# Fitting an antibody to an acyl carrier protein

Charged side chains are costly to pull out of water, while nonpolar ones favor burial. This site on an acyl carrier protein from Streptomyces sioyaensis mixes both across its helices and loops, and the binder, an antibody Fv, must accommodate them together. All structures and binding outcomes here are computed, not measured.

Target sequence: MKRDEALDMVKESLAEIVPDADFTALGPDDTFRDALEIDSLDFLSFIEILGRRTGFRIEDEDAPYLTTLADSADFLVARTAVTRRTDDPVLESADRLARHPEDADPGRAEPGPRTA

Starting binder: VH: DVQLQESGPSLVKPSQTLSLTCSVTGDSITKQDWSWIRKFPGNRLEYMGFVDAGGGTAYNPSLKSRISITRDTSKNQYYLDLNSVTTEDTATYYCANGNGRYWGQGTLVTVSA VL: DIVLTQSPATLSVTPGNSVSLSCRASQSIGIGLHWYQQKSHESPRLLIKYVVVLDSGIPSRFSGSGSGTDFTLSINSVETEDFGMYFCQQRFRIIPTFGGGTKLEIK

Modelled complex:
Amino acid sequence: MKRDEALDMVKESLAEIVPDADFTALGPDDTFRDALEIDSLDFLSFIEILGRRTGFRIEDEDAPYLTTLADSADFLVARTAVTRRTDDPVLESADRLARHPEDADPGRAEPGPRTA
Amino acid sequence: DVQLQESGPSLVKPSQTLSLTCSVTGDSITKQDWSWIRKFPGNRLEYMGFVDAGGGTAYNPSLKSRISITRDTSKNQYYLDLNSVTTEDTATYYCANGNGRYWGQGTLVTVSA
Amino acid sequence: DIVLTQSPATLSVTPGNSVSLSCRASQSIGIGLHWYQQKSHESPRLLIKYVVVLDSGIPSRFSGSGSGTDFTLSINSVETEDFGMYFCQQRFRIIPTFGGGTKLEIK
């Protein structure tokens, strides 16, 4: 799918959650959960709506990619372009968008200088 | 268009706290996530951590006991504090927005006695 | 820990020729792989998001491919402005990590 189509689909899906959303004030890199005051239940509904509209299986683990209009559109474009294997990639990042002031320990995100 | 600029000392003594400021123009820092990244001599990049739009933080585990990222929304600035520095903390420090599209110009910080 | 291994460390190319740069992840990261360019005395520049999506303003001679653990950045017909460092980055975890980089230099 083209990026413009993906962006429209994201906006339309958000509009089902927040019918009066003003996308003219929402920048492409703005976190839309904060800007539109979307709570966790609304966000899960957004994921479900987006999955139905796109035909993709969108899991809770995809939530980190669905934080801004730009990232959400890019994620959808990438999903249509990348060949999926039968063993889906392990997507452990979704629950980490739930604002962990202490970093959720996903394993070492970057080992120190010794990984080179 | 969002613009970022790092400021702070270029020389810090071992055991001191390295403190840097990122000044953001073109949009409010309350709308996005904001990051600190550093590049060591020898071209190795390390993601240090971020502050999110709501003020929450996440840090690289290798730095967790020494790092603090804070912000001042009234000044549209966010900050890096790195405690107890050693010469191994000598690097160019960058601020960047959450998706990595906009970066500051970088500031070289040398840790030396 | 997710380690990204880039190869080769240095790649010498004559302008006009095409190249491919490799990034390999120590475990599957799905499509959570991005590419950056950094020229001397410049800040990193985002090139490609989510393996395949060119950032705005990036020339179409750049392309990405792969999934899971093996990823490739391709530059079709290298131009003189393309010389510099190239880094892959995983954003599969909350804290991203970078590969060690590939230096693209004039042959």

Numbering is sequential along each chain. Initially, light I31, Y50, V52 and V53 cover the target helix around F75 and A78, and light K49 forms a salt bridge with target D74. Heavy K31, Q32, A53 and N99 meet the target's D29–T31 loop. Each round applies swaps to the current lead, beginning with this design.

## Round 1: heavy Q32N and light I94F

Would these swaps likely compromise the binder's hold?

Result: Yes, the predicted hold weakens, and both are dropped. Heavy Q32 in CDR-H1 rests against target D29, while light I94 in CDR-L3 has no steady partner. The variant cannot be placed reliably, so its contacts are unknown and neither swap can be singled out.

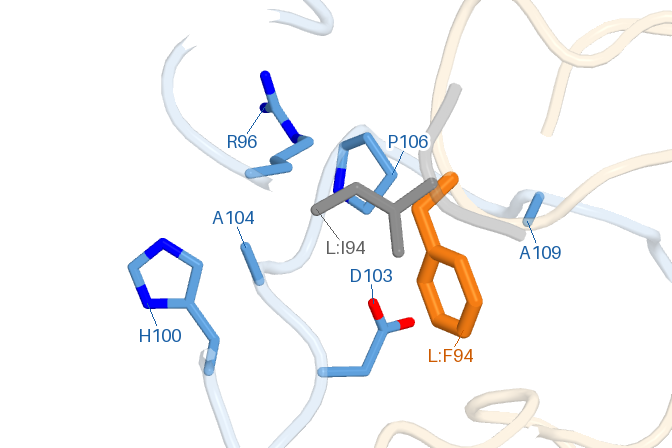
Light I94F overlaid on the earlier pose, with the old side chain gray, the new one orange and target residues, including R96, H100 and P106, blue. Only one of the repeated predictions is pictured each time, with dashes for its possible hydrogen bonds; a bond that most other predictions lack is treated as absent in the text.

## Round 2: heavy Q32G and light V53L

True or false: this pair changes binding very little.

Result: False; predicted binding deteriorates, and the lead stands. Glycine removes the side chain that meets target D29. Leucine enlarges light V53 in CDR-L2, which lies against target D74, V77 and A78. Either could matter, but the pose is too uncertain to tell.

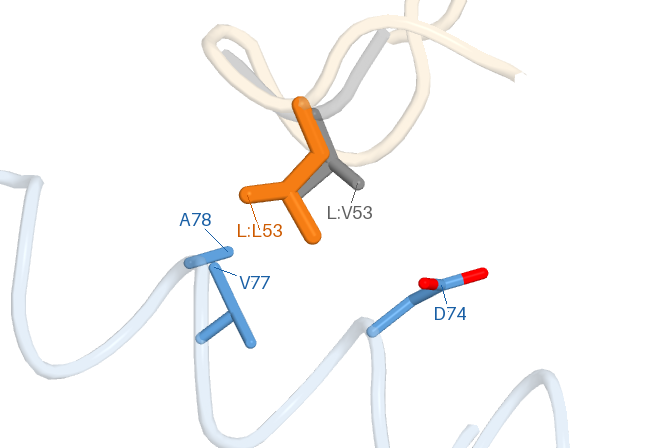
Light V53L overlaid on the earlier pose, with target D74, V77 and A78.

## Round 3: light F92M

Does this swap do anything to binding at all?

Result: Yes, it strengthens predicted binding and becomes the current lead. In CDR-L3, phenylalanine only grazes target Y65, whereas methionine brushes E61, P64 and Y65. The pose shifts, moving heavy A53 from target T31 to D34. A flexible side chain may let the binder settle better than a rigid ring does.

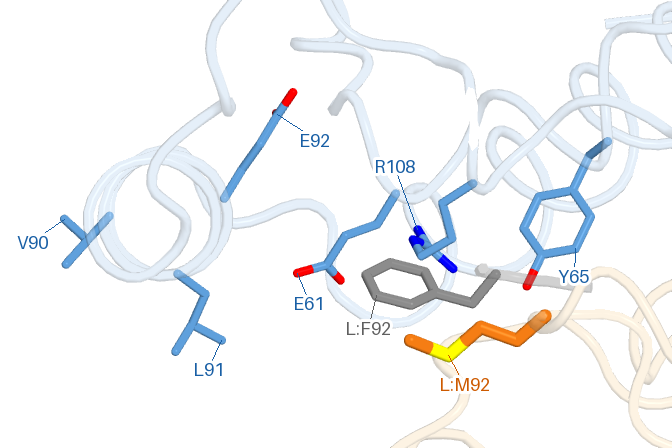
Light F92M, with target residues including E61 and Y65.

## Round 4: heavy Q32H

Would histidine here help or hurt?

Result: It hurts predicted binding badly and is discarded. Glutamine lies against target D29, and with histidine no dependable pose emerges. Asparagine and glycine also appear in weaker variants, but this swap stands alone. Together they suggest that the loop suits glutamine's reach and flexible, polar side chain.

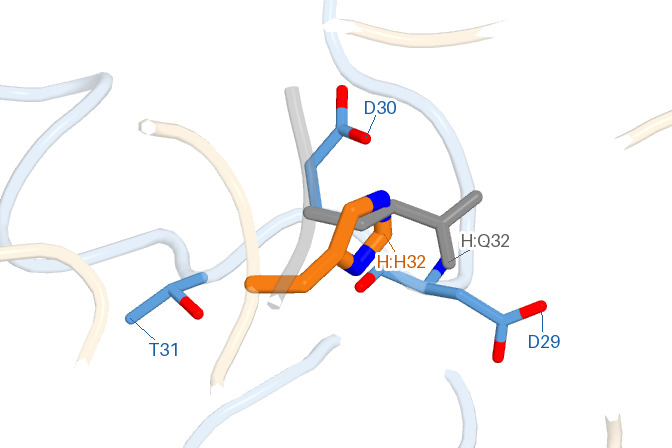
Heavy Q32H, with target D29, D30 and T31.

## Round 5: heavy A53P and light I94L

Are these swaps likely to loosen the hold?

Result: No, it probably tightens, and both carry forward. In CDR-H2, heavy A53 touches target D34, while proline reaches T31 as well. Light 94 has no steady contact before or after. The binder shifts and loses a salt bridge from heavy R101 to target D29. Proline may steady its loop, though the credit cannot be divided.

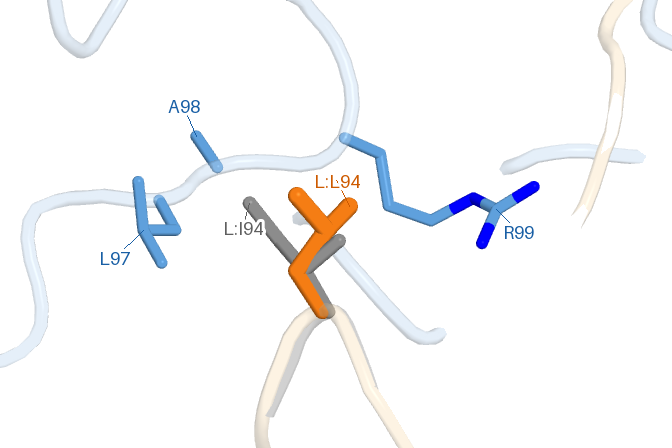
Light I94L, with the old binder overlaid on the new pose and target L97, A98 and R99 drawn.

## Round 6: light G30R

True or false: arginine here makes little difference.

Result: False; modelled binding improves, giving a new lead. Glycine in CDR-L1 has no steady contact, but arginine lies along target E59 and D62 and forms a salt bridge with D62. As the pose adjusts, target D71 gains a hydrogen bond from light Y50 and a salt bridge from light R91, and light M92 settles against target Y65. These gains apparently outweigh having target R79's positive charge near the new arginine.

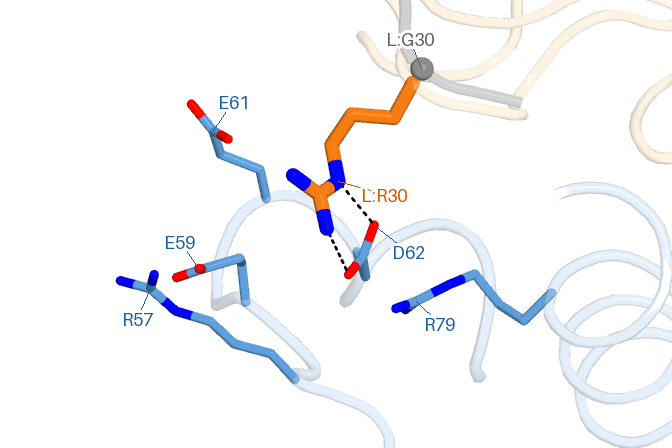
Light G30R, with target R57, E59, E61, D62 and R79.

## Round 7: heavy D52N

Does this swap affect binding at all?

Result: Yes, it weakens predicted binding, so aspartate stays. The swap removes a negative charge from CDR-H2 and the pose moves. Neither residue steadily touches the target, so the contacts do not explain the loss.

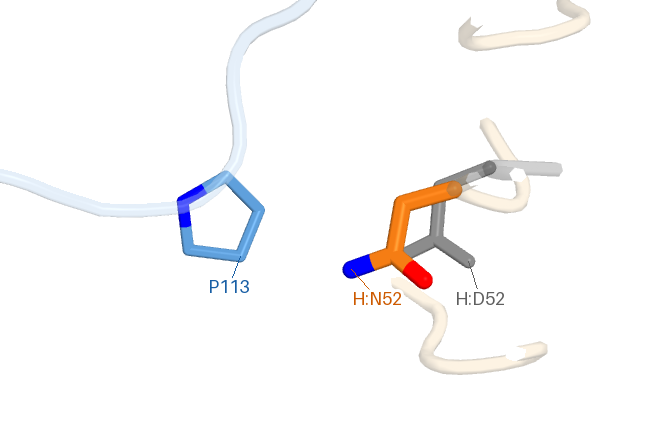
Heavy D52N, with target P113.

## Round 8: heavy G100L and light M92L

Would two leucines help or hurt?

Result: They are predicted to help, and both join the lead. Light 92 trades target E61 for P64 while keeping Y65, plausibly a better setting for a nonpolar side chain. Heavy 100 in CDR-H3 finds no steady partner either way, and heavy P53 leaves target T31 as the binder moves. Neither leucine is tested alone.

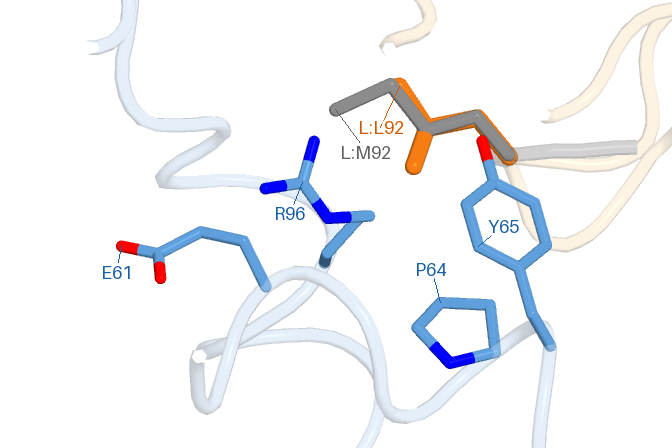
Light M92L, with the old binder overlaid on the new pose and target E61, P64, Y65 and R96 drawn.

## Round 9: heavy D27F and light S28A

Would this pair likely compromise the grip?

Result: Yes, the computed grip weakens, and neither is kept. Heavy D27 in CDR-H1 sits near the like charge of target D30; phenylalanine instead leans on D29. Light 28 in CDR-L1 has no steady contact in either form.

In the shifted pose, heavy Q32 exchanges its packing on target D29 for a hydrogen bond to that residue's backbone, and light Y50 gains target A78. However, hydrogen bonds from heavy N99 to target D29 and from the light I29 backbone to target Y65 disappear. Those losses may outweigh relieving the repulsion.

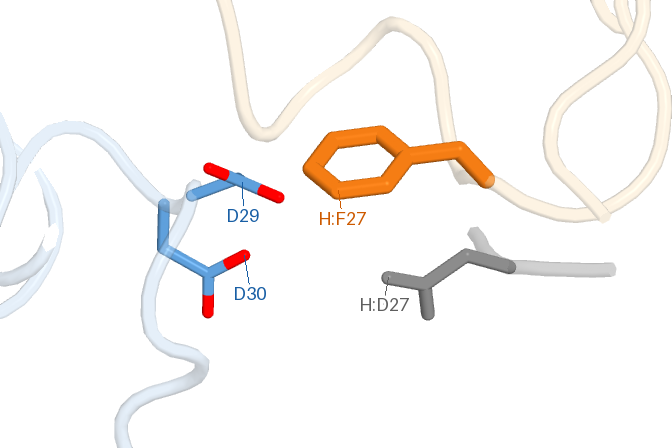
Heavy D27F, with target D29 and D30.

## Round 10: light I29V

True or false: this swap barely changes binding.

Result: True, by prediction, and the lead is unchanged. This CDR-L1 residue hydrogen bonds to target Y65 through its backbone, which valine does too. That probably explains why trimming the side chain matters little.

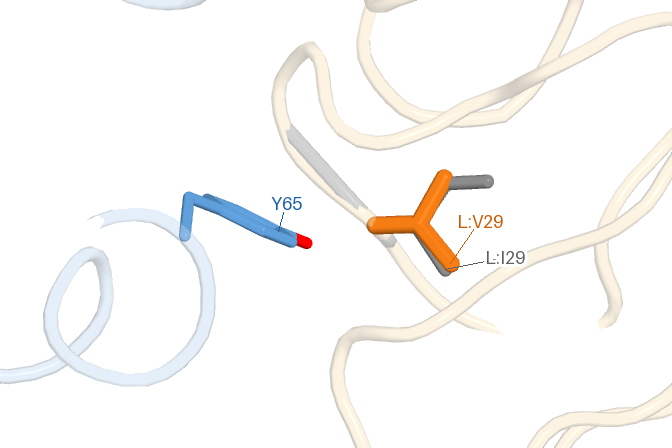
Light I29V, with target Y65.

## Round 11: light I29V and light V51A

Do these swaps together do anything to binding?

Result: Yes, they strengthen predicted binding, and both are adopted. Light V29 keeps the backbone bond to target Y65, and light 51 in CDR-L2 has no steady contact with either side chain. The binder repositions, bringing light R30 against target E61 and light V53 off target D74. Since I29V alone is neutral, V51A probably contributes indirectly, by itself or through the pairing.

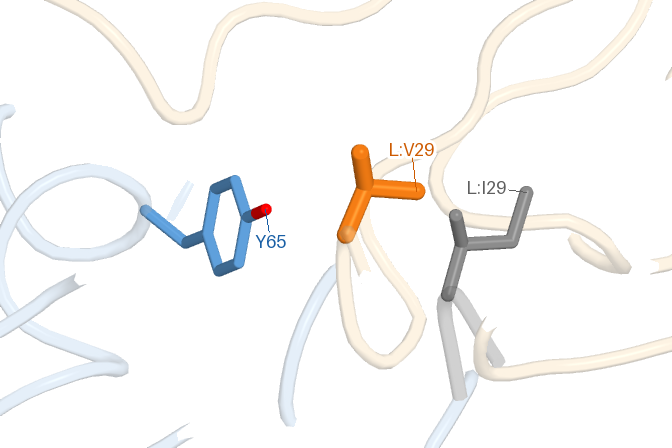
Light I29V, with target Y65.

## Round 12: heavy P53I

Would isoleucine help or hurt here?

Result: It is expected to hurt, so proline remains. Both residues lie against target D34, although the pose changes. The contacts offer no clear explanation, but proline's ring may hold CDR-H2 in a more suitable shape.

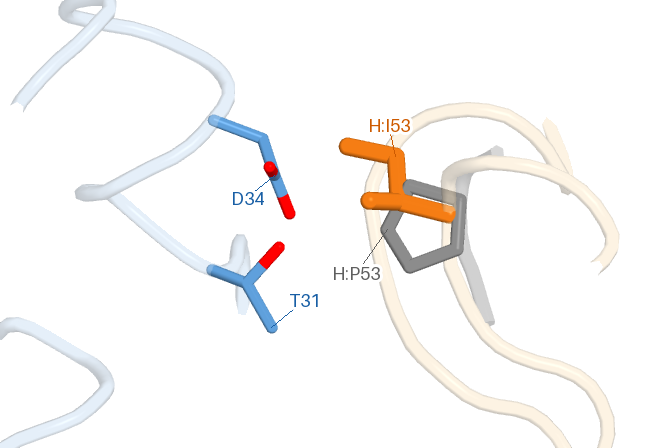
Heavy P53I, with the old binder overlaid on the new pose and target T31 and D34 drawn.

## Round 13: heavy G54A and light R30Q

Are these swaps likely to weaken the hold?

Result: Yes, the modelled hold slackens, and both are set aside. Light R30 lies along target E59, E61 and D62, with salt bridges to the latter two. In the altered pose, neutral glutamine merely skims E61, D62 and Y65. Losing the charge is the likely cause, although heavy 54 in CDR-H2, without steady contacts before or after, could contribute.

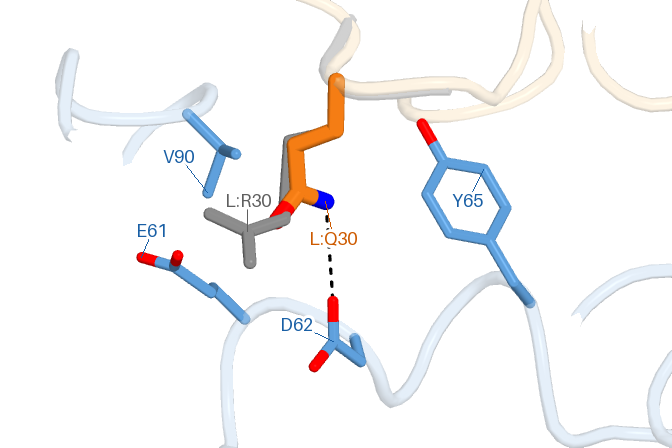
Light R30Q, with the old binder overlaid on the new pose and target E61, D62, Y65 and V90 drawn.

## Round 14: heavy F50I and light R91N

True or false: this pair leaves binding much the same.

Result: False; predicted binding deteriorates sharply, and the lead holds. Light R91 in CDR-L3 forms a salt bridge with target D71, whereas asparagine rests on Y65. Heavy 50 in CDR-H2 moves from target R108 to R114. After the shift, heavy N99 hydrogen bonds to target D71, perhaps a poor substitute for a charged partner, though either swap could be responsible.

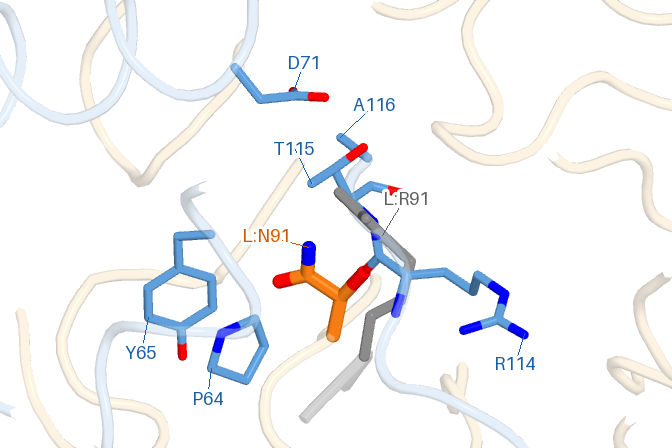
Light R91N, with target residues including P64, Y65 and D71.

## Round 15: light S28A and light G32A

Do these alanines affect binding at all?

Result: Yes, they greatly weaken predicted binding and are not kept. Light 28 loses its faint touch on target V90, while light 32 goes from grazing target Y65 to pressing against it. Heavy P53 regains target T31, but CDR-L1 suffers: light V29 loses its bond to target Y65, light R30 its packing on target D62, and light I31 its contact with target R79. The added methyl at 32 may displace the loop, although S28A, also present in round 9, cannot be cleared.

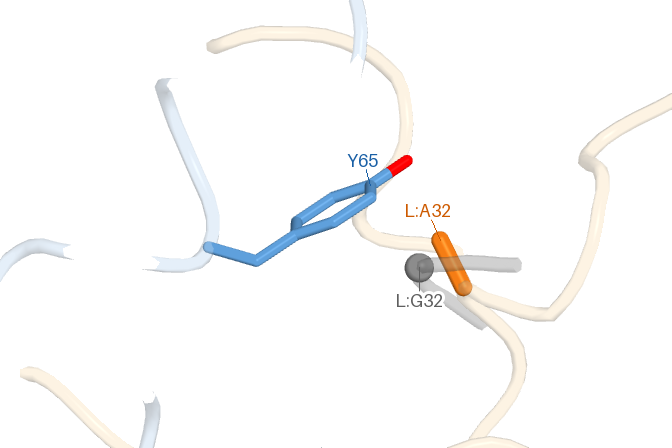
Light G32A, with target Y65.

## The final lead

The best design comes from round 11, with a confidently modelled interface and far better predicted binding than the start. It carries heavy A53P and G100L, plus light I29V, G30R, V51A, F92L and I94L.

Final binder: VH: DVQLQESGPSLVKPSQTLSLTCSVTGDSITKQDWSWIRKFPGNRLEYMGFVDPGGGTAYNPSLKSRISITRDTSKNQYYLDLNSVTTEDTATYYCANGNLRYWGQGTLVTVSA VL: DIVLTQSPATLSVTPGNSVSLSCRASQSVRIGLHWYQQKSHESPRLLIKYAVVLDSGIPSRFSGSGSGTDFTLSINSVETEDFGMYFCQQRLRLIPTFGGGTKLEIK

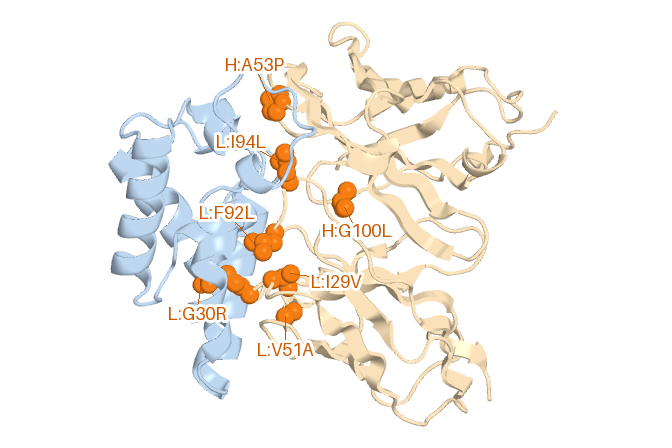
The final complex, with the target pale blue, the binder pale orange and side chains that differ from the start as orange spheres.

## What does this target want?

The predictions favor positive charges facing its acids: light R30 at target E61 and D62, and light R91 at target D71. Light K49, never varied, pairs with target D74.

Between those charges, the models favor nonpolar cover. Light I31, V52 and V53 lie along target F75–R79, light L92 meets target P64 and Y65, and light Y50 adds both an aromatic ring and hydrogen bonds to target Y65 and D71.

At the target's D29–T31 loop, the predictions favor polar partners in heavy Q32 and N99, alongside the backbone bond from heavy K31. Proline at heavy 53 suits nearby target D34, and heavy F50 and light L94 rest on target R108.

The predictions argue against replacing heavy Q32 or neutralizing heavy D52, even though the latter makes no steady contact. More tentatively, since the evidence comes from paired swaps, they discourage removing the arginine at light 30 or 91, or crowding target Y65 by enlarging light G32.